# Designing a minibinder against Tribolium odorant binding protein 3

The target is odorant binding protein 3 from the beetle Tribolium, a member of a family of small helical proteins that carry hydrophobic molecules.

Target sequence: MWSFVTLLFSFLVLASAQKKGKYWTTISECLTEHSMGVEDMKKFDLPAEKMSEEMLCFNKCFYDKLLITDENGEINTDNLMSIPLVNAIDASKHDDLVTCLKKVGKIEECDGVKKIEQCFVEFI

The site spanned several helices and their neighbouring loops, with aromatic and aliphatic side chains lying among charged ones. The starting design, a 94-residue minibinder, met it with its second and third helices.

Starting sequence: DEELEEVLEKLEEMIKQLKELLKKTDDKDEKEEIKYALFQLQRMLLYVEFILEAIASGNPDEEDEEEMEKLLEIIEEKIEKIEEFIEEMAKKQQ

Predicted complex (target, then binder):
């Protein structure tokens, strides 16, 4: 019984995030906004600090539409906890992750996404 | 879709393998490479889940389905590269 309730709660959280972002629509919109095709997503096999400008700009667009960054480019740490990427990071490190992300500050340029992803990678 | 489920299972297996390697690796540069590979796999998993969500909604058009297939092909190519990386790192632990 308790496992079933836990499963339902996890499903509801994922469904809520999917409703807000419509993830596939977000991918398609961000590719179009940056004059990219799906083929350009091959470029994410580089280390984060070596990612192409195209991929960084796609990632920024993606984070903005998922509301991880707000309209001013500042990181919304409350929305951070709802994204699946946080699941790769041990719960004991989540406070350190939030601290790291707050130090990043305002993201004005696409390469600022490197700082966000570096925070995630550091605490994996 | 049977292909998507196979890709999902493969990604989850590779994530487990890299997490085990990360625990055994002491070199700072190698740890960083493993962490980036884990991050890349987590993003691929996220993209596969996005495709599954779109299919579950029941509304992808032909253009969306073609783009989903292209993305899946890219993910499968990345899986092959990361498998080679996992093998290289595993040999270093022997």
């Amino acid at each position: 019984m308790w496992s079933f309730v836990t499963l339902l709660f996890s499903f509801l959280v994922l469904a809520s995030a999917q409703k807000k972002g419509k993830y596939w629509t977000t991918i398609s919109e961000c590719l179009t906004e940056h004059s990219m095709g799906v083929e350009d997503m091959k470029k994410f096999d580089l280390p984060a600090e070596k990612m192409s400008e195209e991929m960084l700009c796609f990632n920024k667009c993606f984070y903005d539409k998922l509301l991880i960054t707000d309209e001013n480019g500042e990181i919304n740490t409350d929305n951070l906890m709802s994204i699946p990427l946080v699941n790769a990071i041990d719960a004991s490190k989540h406070d350190d992750l939030v601290t790291c992300l707050k130090k990043v500050g305002k993201i004005e340029e696409c390469d600022g996404v490197k700082k966000i992803e570096q925070c995630f990678v550091e605490f994996i | 879709d049977e292909e998507l489920e196979e890709v999902l299972e493969k990604l989850e297996e590779m994530i487990k393998q890299l997490k085990e390697l990360l625990k055994k690796t002491d070199d700072k540069d190698e740890k960083e490479e493993i962490k980036y590979a884990l991050f890349q796999l987590q993003r691929m998993l996220l993209y596969v889940e996005f495709i599954l969500e779109a299919i579950a909604s029941g509304n992808p058009d032909e253009e969306d389905e073609e783009e989903m297939e292209k993305l899946l092909e890219i993910i499968e190519e990345k899986i092959e590269k990361i498998e080679e990386f996992i093998e290289e790192m595993a040999k270093k632990q022997q």

Nothing here was measured: every structure was computed, and every statement about binding is a prediction drawn from those structures. Each mutant was built on the running best and compared with it. Mutations are always in the binder, and target residues are marked as such.

## 1. Y36→F + E67→T + K81→R

In helix 2, Y36 rested on target P47. In helix 3, E67 lay against target W24 and V38, while K81 had no lasting partner. Predicted affinity held steady, and the starting design remained the running best. F36 added target D45 and L46, T67 kept the glutamate's neighbours, and R81 stayed unengaged. The tyrosine hydroxyl seemed dispensable.

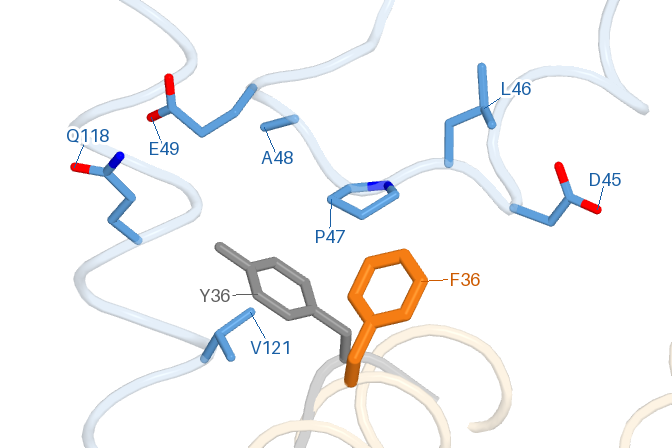
Y36→F beside target D45, L46 and P47, with the old side chain gray, the new one orange and target residues blue. In every panel, a dashed line is a polar contact in that particular model; the text goes by what most predictions agree on, which may be fewer bonds.

## 2. L38→A + Y47→L

Both positions lie in helix 2, where L38 touched target I124 and Y47 touched target I27 and M41. Predicted affinity rose, making this mutant the running best. A38 still reached target I124, and L47 sat against target M41 and F44. Helix 1 joined the interface, with I15 on target A88 and K19 paired with target D90, while D64 formed a salt bridge to target K20. Smaller side chains may have let the binder settle closer, though neither mutation was tested alone.

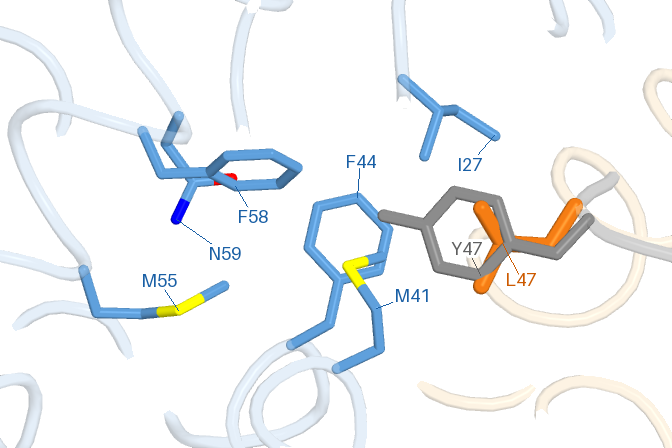
Y47→L near target I27, M41 and F44.

## 3. F50→L + M68→F + L71→Y

F50, in helix 2, occupied a hydrophobic patch of target Y23, I27, F62 and L66. In helix 3, M68 touched target W24, and L71 touched target W24 and M41. The combination was predicted to be tolerated but was not kept. L50 lost target L66, F68 stayed on the tryptophan, and Y71 extended to target I27 and V38. Gains and losses may have cancelled.

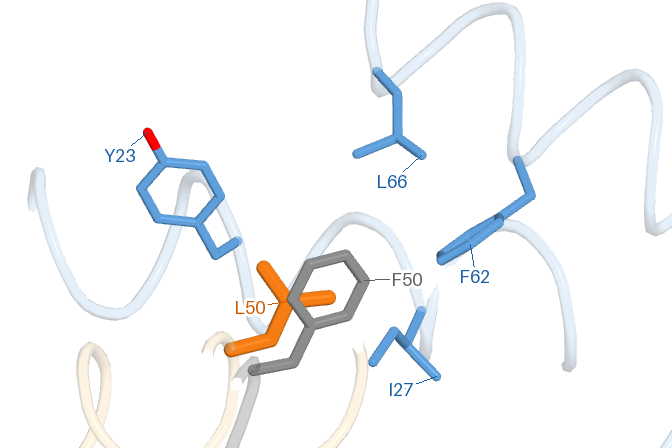
F50→L among target Y23, I27, F62 and L66.

## 4. L47→Q + D61→E

L47 lay against target M41 and F44, and the loop residue D61 grazed target K20. Predicted affinity barely moved, so the running best stood. Q47 only brushed target I27 and M41, and E61 found no stable partner. That a polar residue could stand in suggests the leucine's packing contributed little.

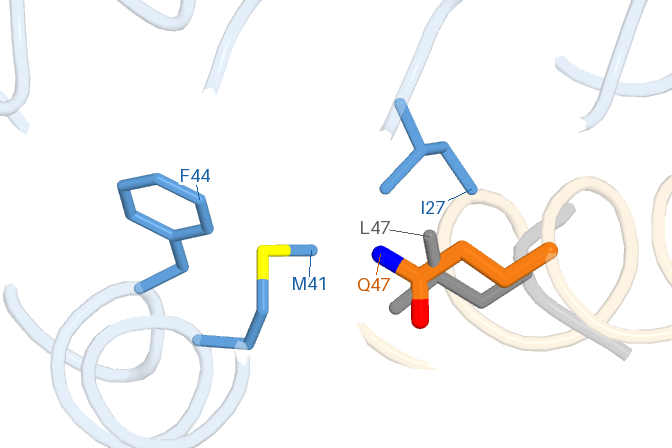
L47→Q near target I27, M41 and F44.

## 5. F50→A

This mutation removed the ring that contacted target Y23, I27, F62 and L66. It was predicted to be advantageous and was carried forward. A50 sat against target Y23 and W24, giving up the rest of the patch, and K78 gained packing against target K42. The ring may have propped helix 2 away from the surface, whereas a methyl group could fit close to the two aromatics. Touching more residues had not meant a better fit.

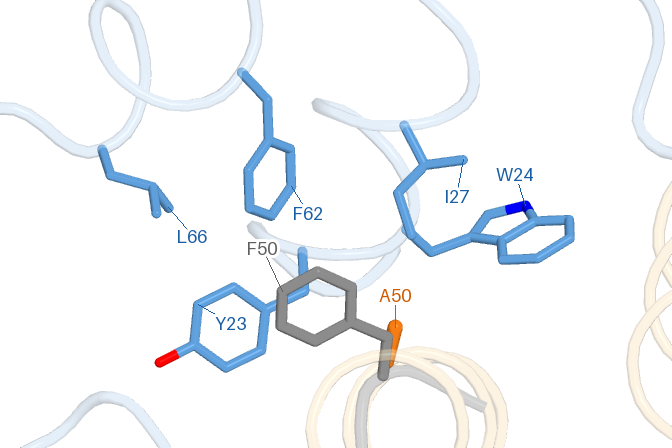
F50→A with target Y23, W24, I27, F62 and L66.

## 6. L71→I

L71 now contacted target V38 and M41. With its isomer in place, predicted affinity was essentially unchanged, and leucine was retained. I71 traded target M41 for W24 while keeping V38, apparently exchanging one hydrophobic contact for an equivalent one.

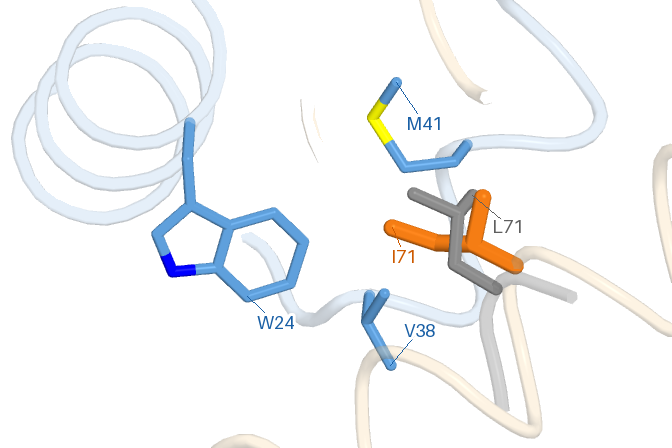
L71→I beside target W24, V38 and M41.

## 7. A50→G + E53→R + I74→H

A50 touched target Y23 and W24. Further along helix 2, E53 lay on target G21 and hydrogen-bonded to the backbone of target K22 and Y23. In helix 3, I74 contacted target V38, E39, M41 and K42. Predicted affinity fell sharply, and the mutant was discarded.

G50 and R53 hardly reached the target. H74 kept only target K42 and added a hydrogen bond to target D45. Any of the three could be responsible: glycine removes packing and destabilizes helices, arginine cannot accept backbone hydrogen bonds as a carboxylate does, and histidine is more polar than isoleucine.

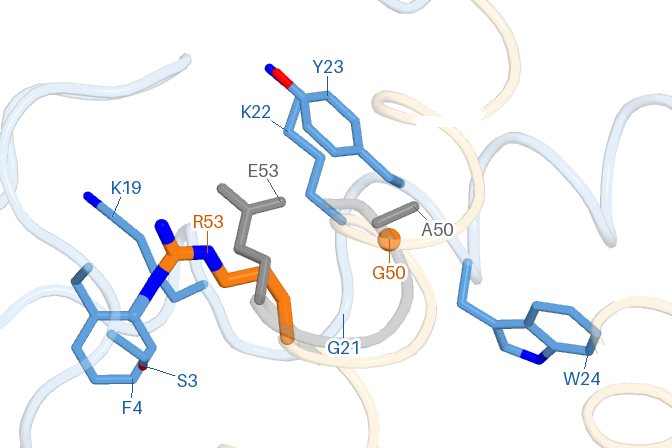
E53→R and A50→G near target G21, K22, Y23 and W24.

## 8. I15→L + L47→I + I74→Y

I15 touched target A88, L47 touched target M41, and I74 spanned target V38, E39, M41 and K42. This set was predicted to be damaging and was dropped. L15 and I47 kept their partners, but Y74 behaved like the histidine, holding only target K42 and hydrogen-bonding to target D45. The K70 salt bridge to target E39 also disappeared. Position 74 is the likeliest cause, with a new hydrogen bond seemingly a poor return for lost aliphatic packing.

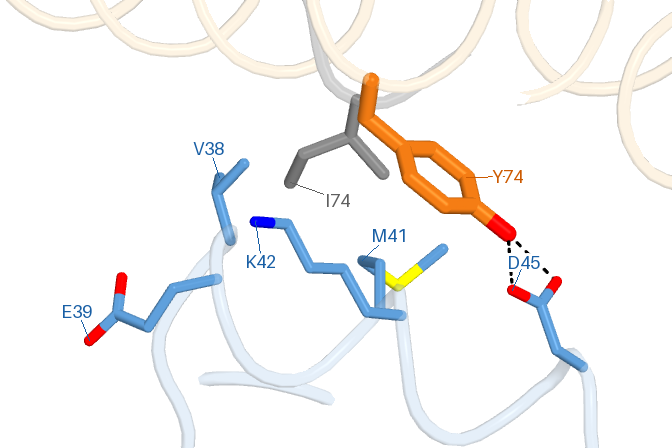
I74→Y with target V38, E39, M41, K42 and D45.

## 9. Y36→Q + L47→Y + A54→M

Along helix 2, Y36 contacted target P47, E117 and V121, L47 contacted target M41, and A54 contacted target W24. Predicted affinity rose, and all three mutations entered the running best. Q36 kept target P47 and V121, the restored Y47 regained target I27, and M54 reached target K20 as well as W24. Wider packing at 47 and 54 may have helped, but the credit cannot be divided. The tyrosine's return hints that its removal was not what helped mutant 2.

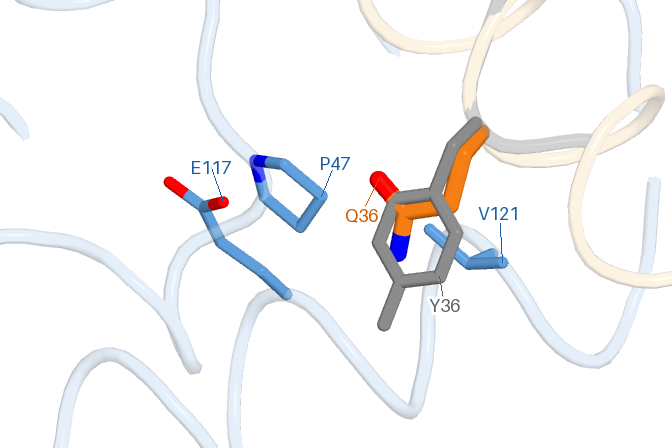
Y36→Q beside target P47, E117 and V121.

## 10. L46→F

The binder's L46, in the middle of helix 2, nestled among target Y23, F62, P84 and L85. Enlarging it lowered predicted affinity, so leucine stayed. F46 added target I27 and L66, but neighbouring contacts broke: F39 left target L85, Q42 lost its hydrogen bond to that residue's backbone, and L45 left target N87. The rigid ring probably pushed the helix off this target loop.

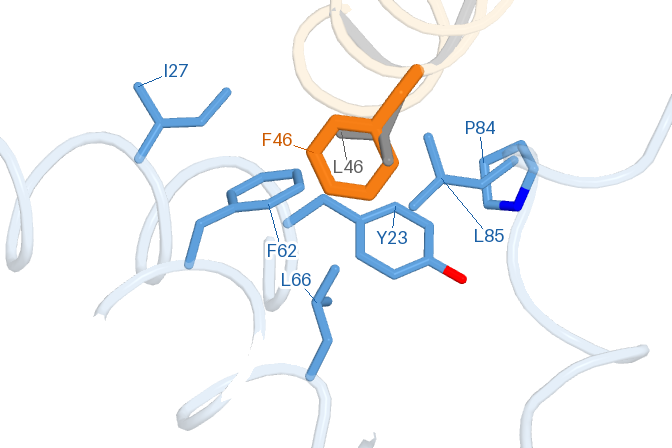
L46→F among target Y23, I27, F62, L66, P84 and L85.

## 11. L45→I + M54→E + K81→E

L45 touched target N87, M54 lay on target K20 and W24, and K81 by now formed a salt bridge with target D45. Predicted affinity fell, and none of the mutations was kept. I45 shifted to target P84, while E54 exchanged target K20 for a backbone hydrogen bond to target G21. E81 made no lasting contact, and K78 also lost its salt bridge to target D45. Placing a negative charge near that aspartate plausibly contributed.

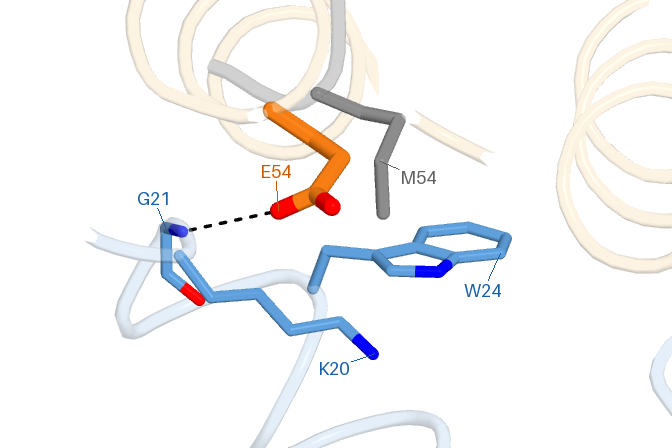
M54→E near target K20, G21 and W24.

## 12. E67→Q + I74→L

E67 rested on target W24 and V38, and I74 on target V38, M41 and K42. The pair was predicted to be tolerated, leaving the running best in place. Q67 kept both neighbours, and L74 lost only target V38. Unlike the rings tried at 74, leucine still reached target M41, which may explain the milder result.

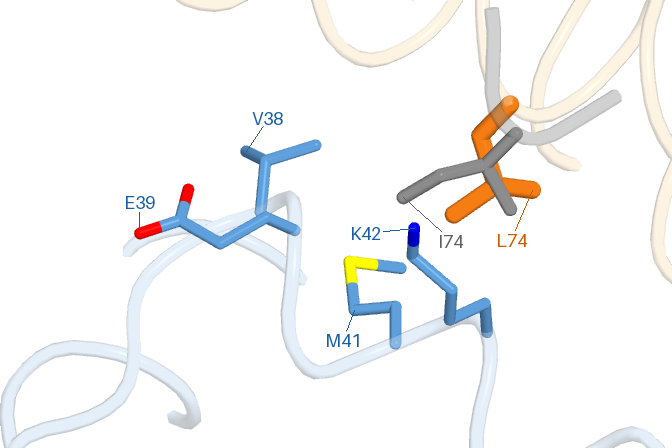
I74→L with target V38, E39, M41 and K42.

## 13. Q42→M + S57→W + L71→D

Q42, in helix 2, hydrogen-bonded to the backbone of target L85, N87 and A88. S57 skimmed target K19 and K20, and L71 packed against target V38 and M41. The mutant was predicted to be severely damaging and was set aside.

M42 touched target L85, A88, I89 and I124 but could not replace the amide's hydrogen bonds. W57 made only glancing contact, and D71 scarcely met its hydrophobic surroundings. Both the lost bonds and a charge facing a nonpolar surface are plausible causes.

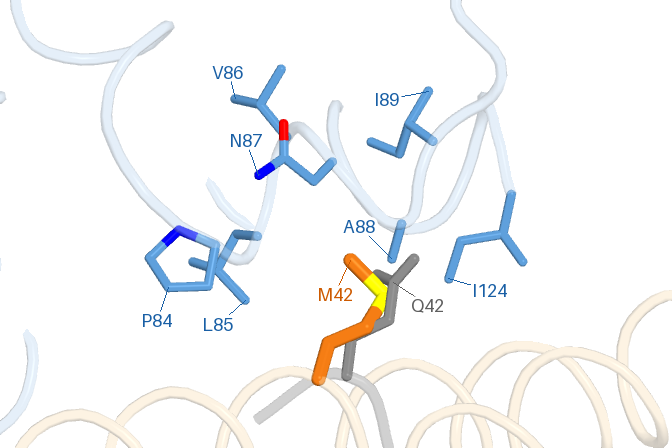
Q42→M near target L85, N87, A88, I89 and I124.

## 14. A38→L + I74→L

A38 touched target I124, and I74 touched target V38, M41 and K42. Predicted affinity fell, so the running best was unchanged. L74 packed as it had in mutant 12, where it was tolerated, which points to position 38. L38 still met target I124, but I15 and K19 lost their hold on target A88 and D90, reversing gains seen in mutant 2. The larger side chain probably kept helix 1 away from the target.

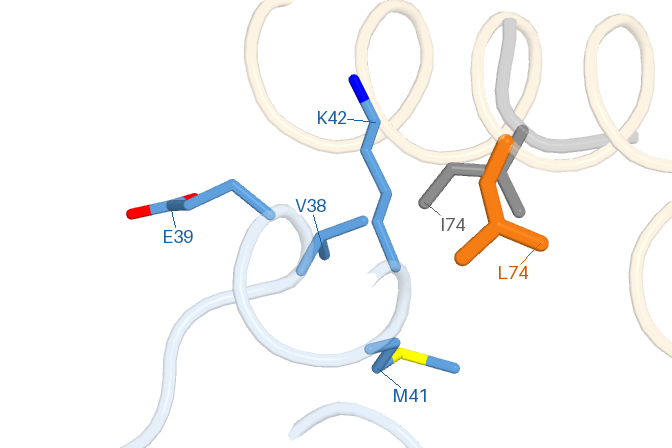
I74→L alongside target V38, E39, M41 and K42.

## 15. E67→Q

The glutamate lying on target W24 and V38 was here replaced on its own. Predicted affinity stayed level, and the mutation was not adopted. Q67 made the same contacts, suggesting that this position contributed packing rather than charge.

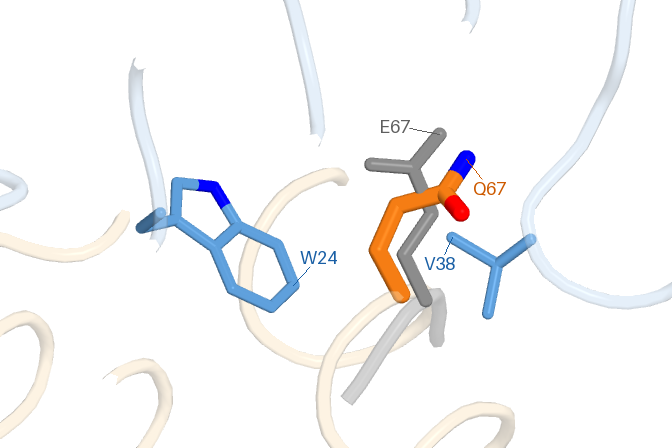
E67→Q beside target W24 and V38.

## 16. L46→M + M54→A + E67→Q

L46 contacted target Y23, F62, P84 and L85, M54 contacted target K20 and W24, and E67 contacted target W24 and V38. There was no clear change in predicted affinity, and the running best stood. M46 lost target Y23, A54 lost target K20, and Q67 gained a backbone hydrogen bond to target V38. Q42 gave up its bonds to target L85 and N87 but found the backbone of target P84. Flexible methionine seemed easier to accommodate at 46 than phenylalanine, and M54 appeared inessential.

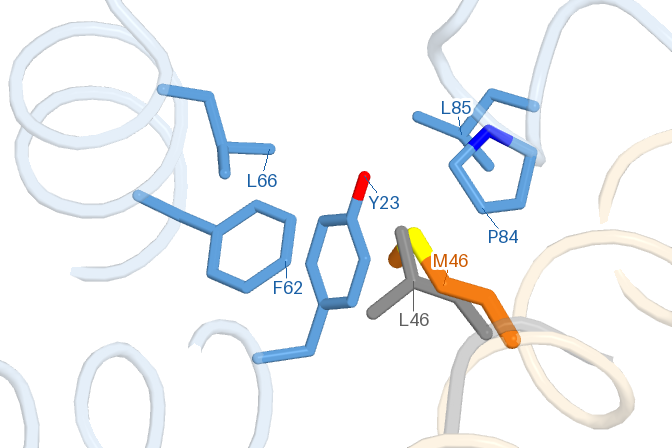
L46→M among target Y23, F62, L66, P84 and L85.

## 17. Q40→N + M44→Q

In helix 2, Q40 grazed target D45, L46 and P47, while M44 had no persistent contact. Both changes together were predicted to be tolerated and were not retained. N40 packed against target D45 and hydrogen-bonded to its backbone, and Q44 remained unengaged. The contacts do not explain why the new bond brought no gain.

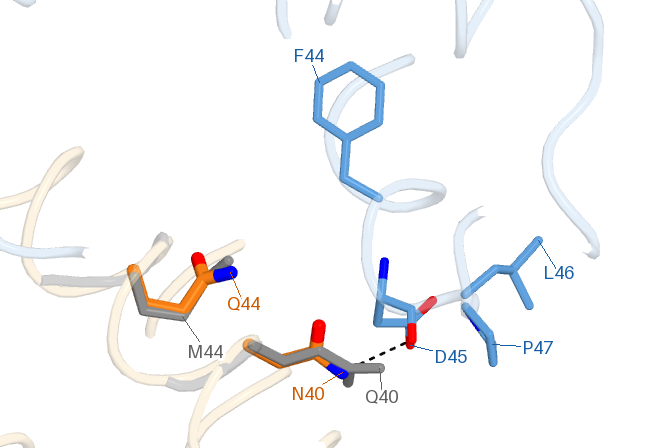
Q40→N and M44→Q near target F44, D45, L46 and P47.

## The best design

Mutant 9 was the best overall, with a confidently modelled interface and predicted affinity far above that of the starting design. Its net changes were Y36→Q + L38→A + F50→A + A54→M, since position 47 had returned to tyrosine.

Final sequence: DEELEEVLEKLEEMIKQLKELLKKTDDKDEKEEIKQAAFQLQRMLLYVEAILEMIASGNPDEEDEEEMEKLLEIIEEKIEKIEEFIEEMAKKQQ

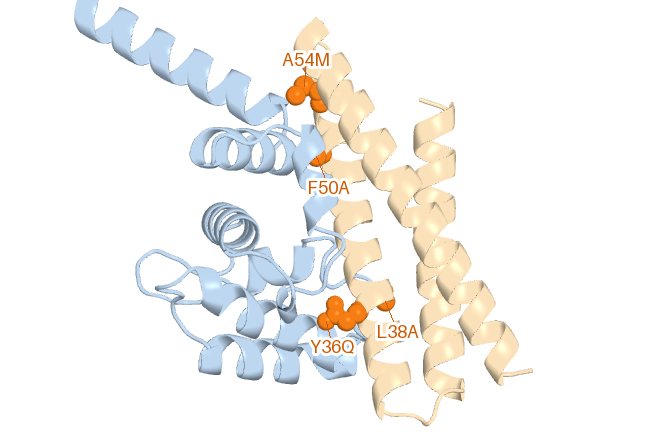
The final complex, with the target pale blue, the binder pale orange and side chains that differ from the start shown as orange spheres.

## What this target wants from a binder

The predictions favored a close-fitting helix 2, with alanine at 50 against target Y23 and W24, and alanine at 38 beside target I124. Position 46 suited leucine or methionine against target F62, P84 and L85. On helix 3, aliphatic residues at 71 and 74 covered the surface around target V38 and M41, although tyrosine was also tolerated at 71 in one combination.

Around this packing, the favored designs kept Q42 and E53 hydrogen-bonded to the target's backbone. They also paired binder K19 with target D90, R43 with target E117, D64 with target K20, K70 with target E39, and K78 and K81 with target D45. Positions 36, 47 and 67 accepted varied side chains.

The predictions argued most directly against phenylalanine at 46 or 50, and fairly clearly against leucine at 38. Rings at 74, acids at 54, 71 or 81, glycine at 50 and replacement of Q42 or E53 all accompanied falls in predicted affinity, but only in combinations, so those warnings are less certain. Overall, the models favored side chains that fitted without displacing their neighbours over those that simply touched more of the target.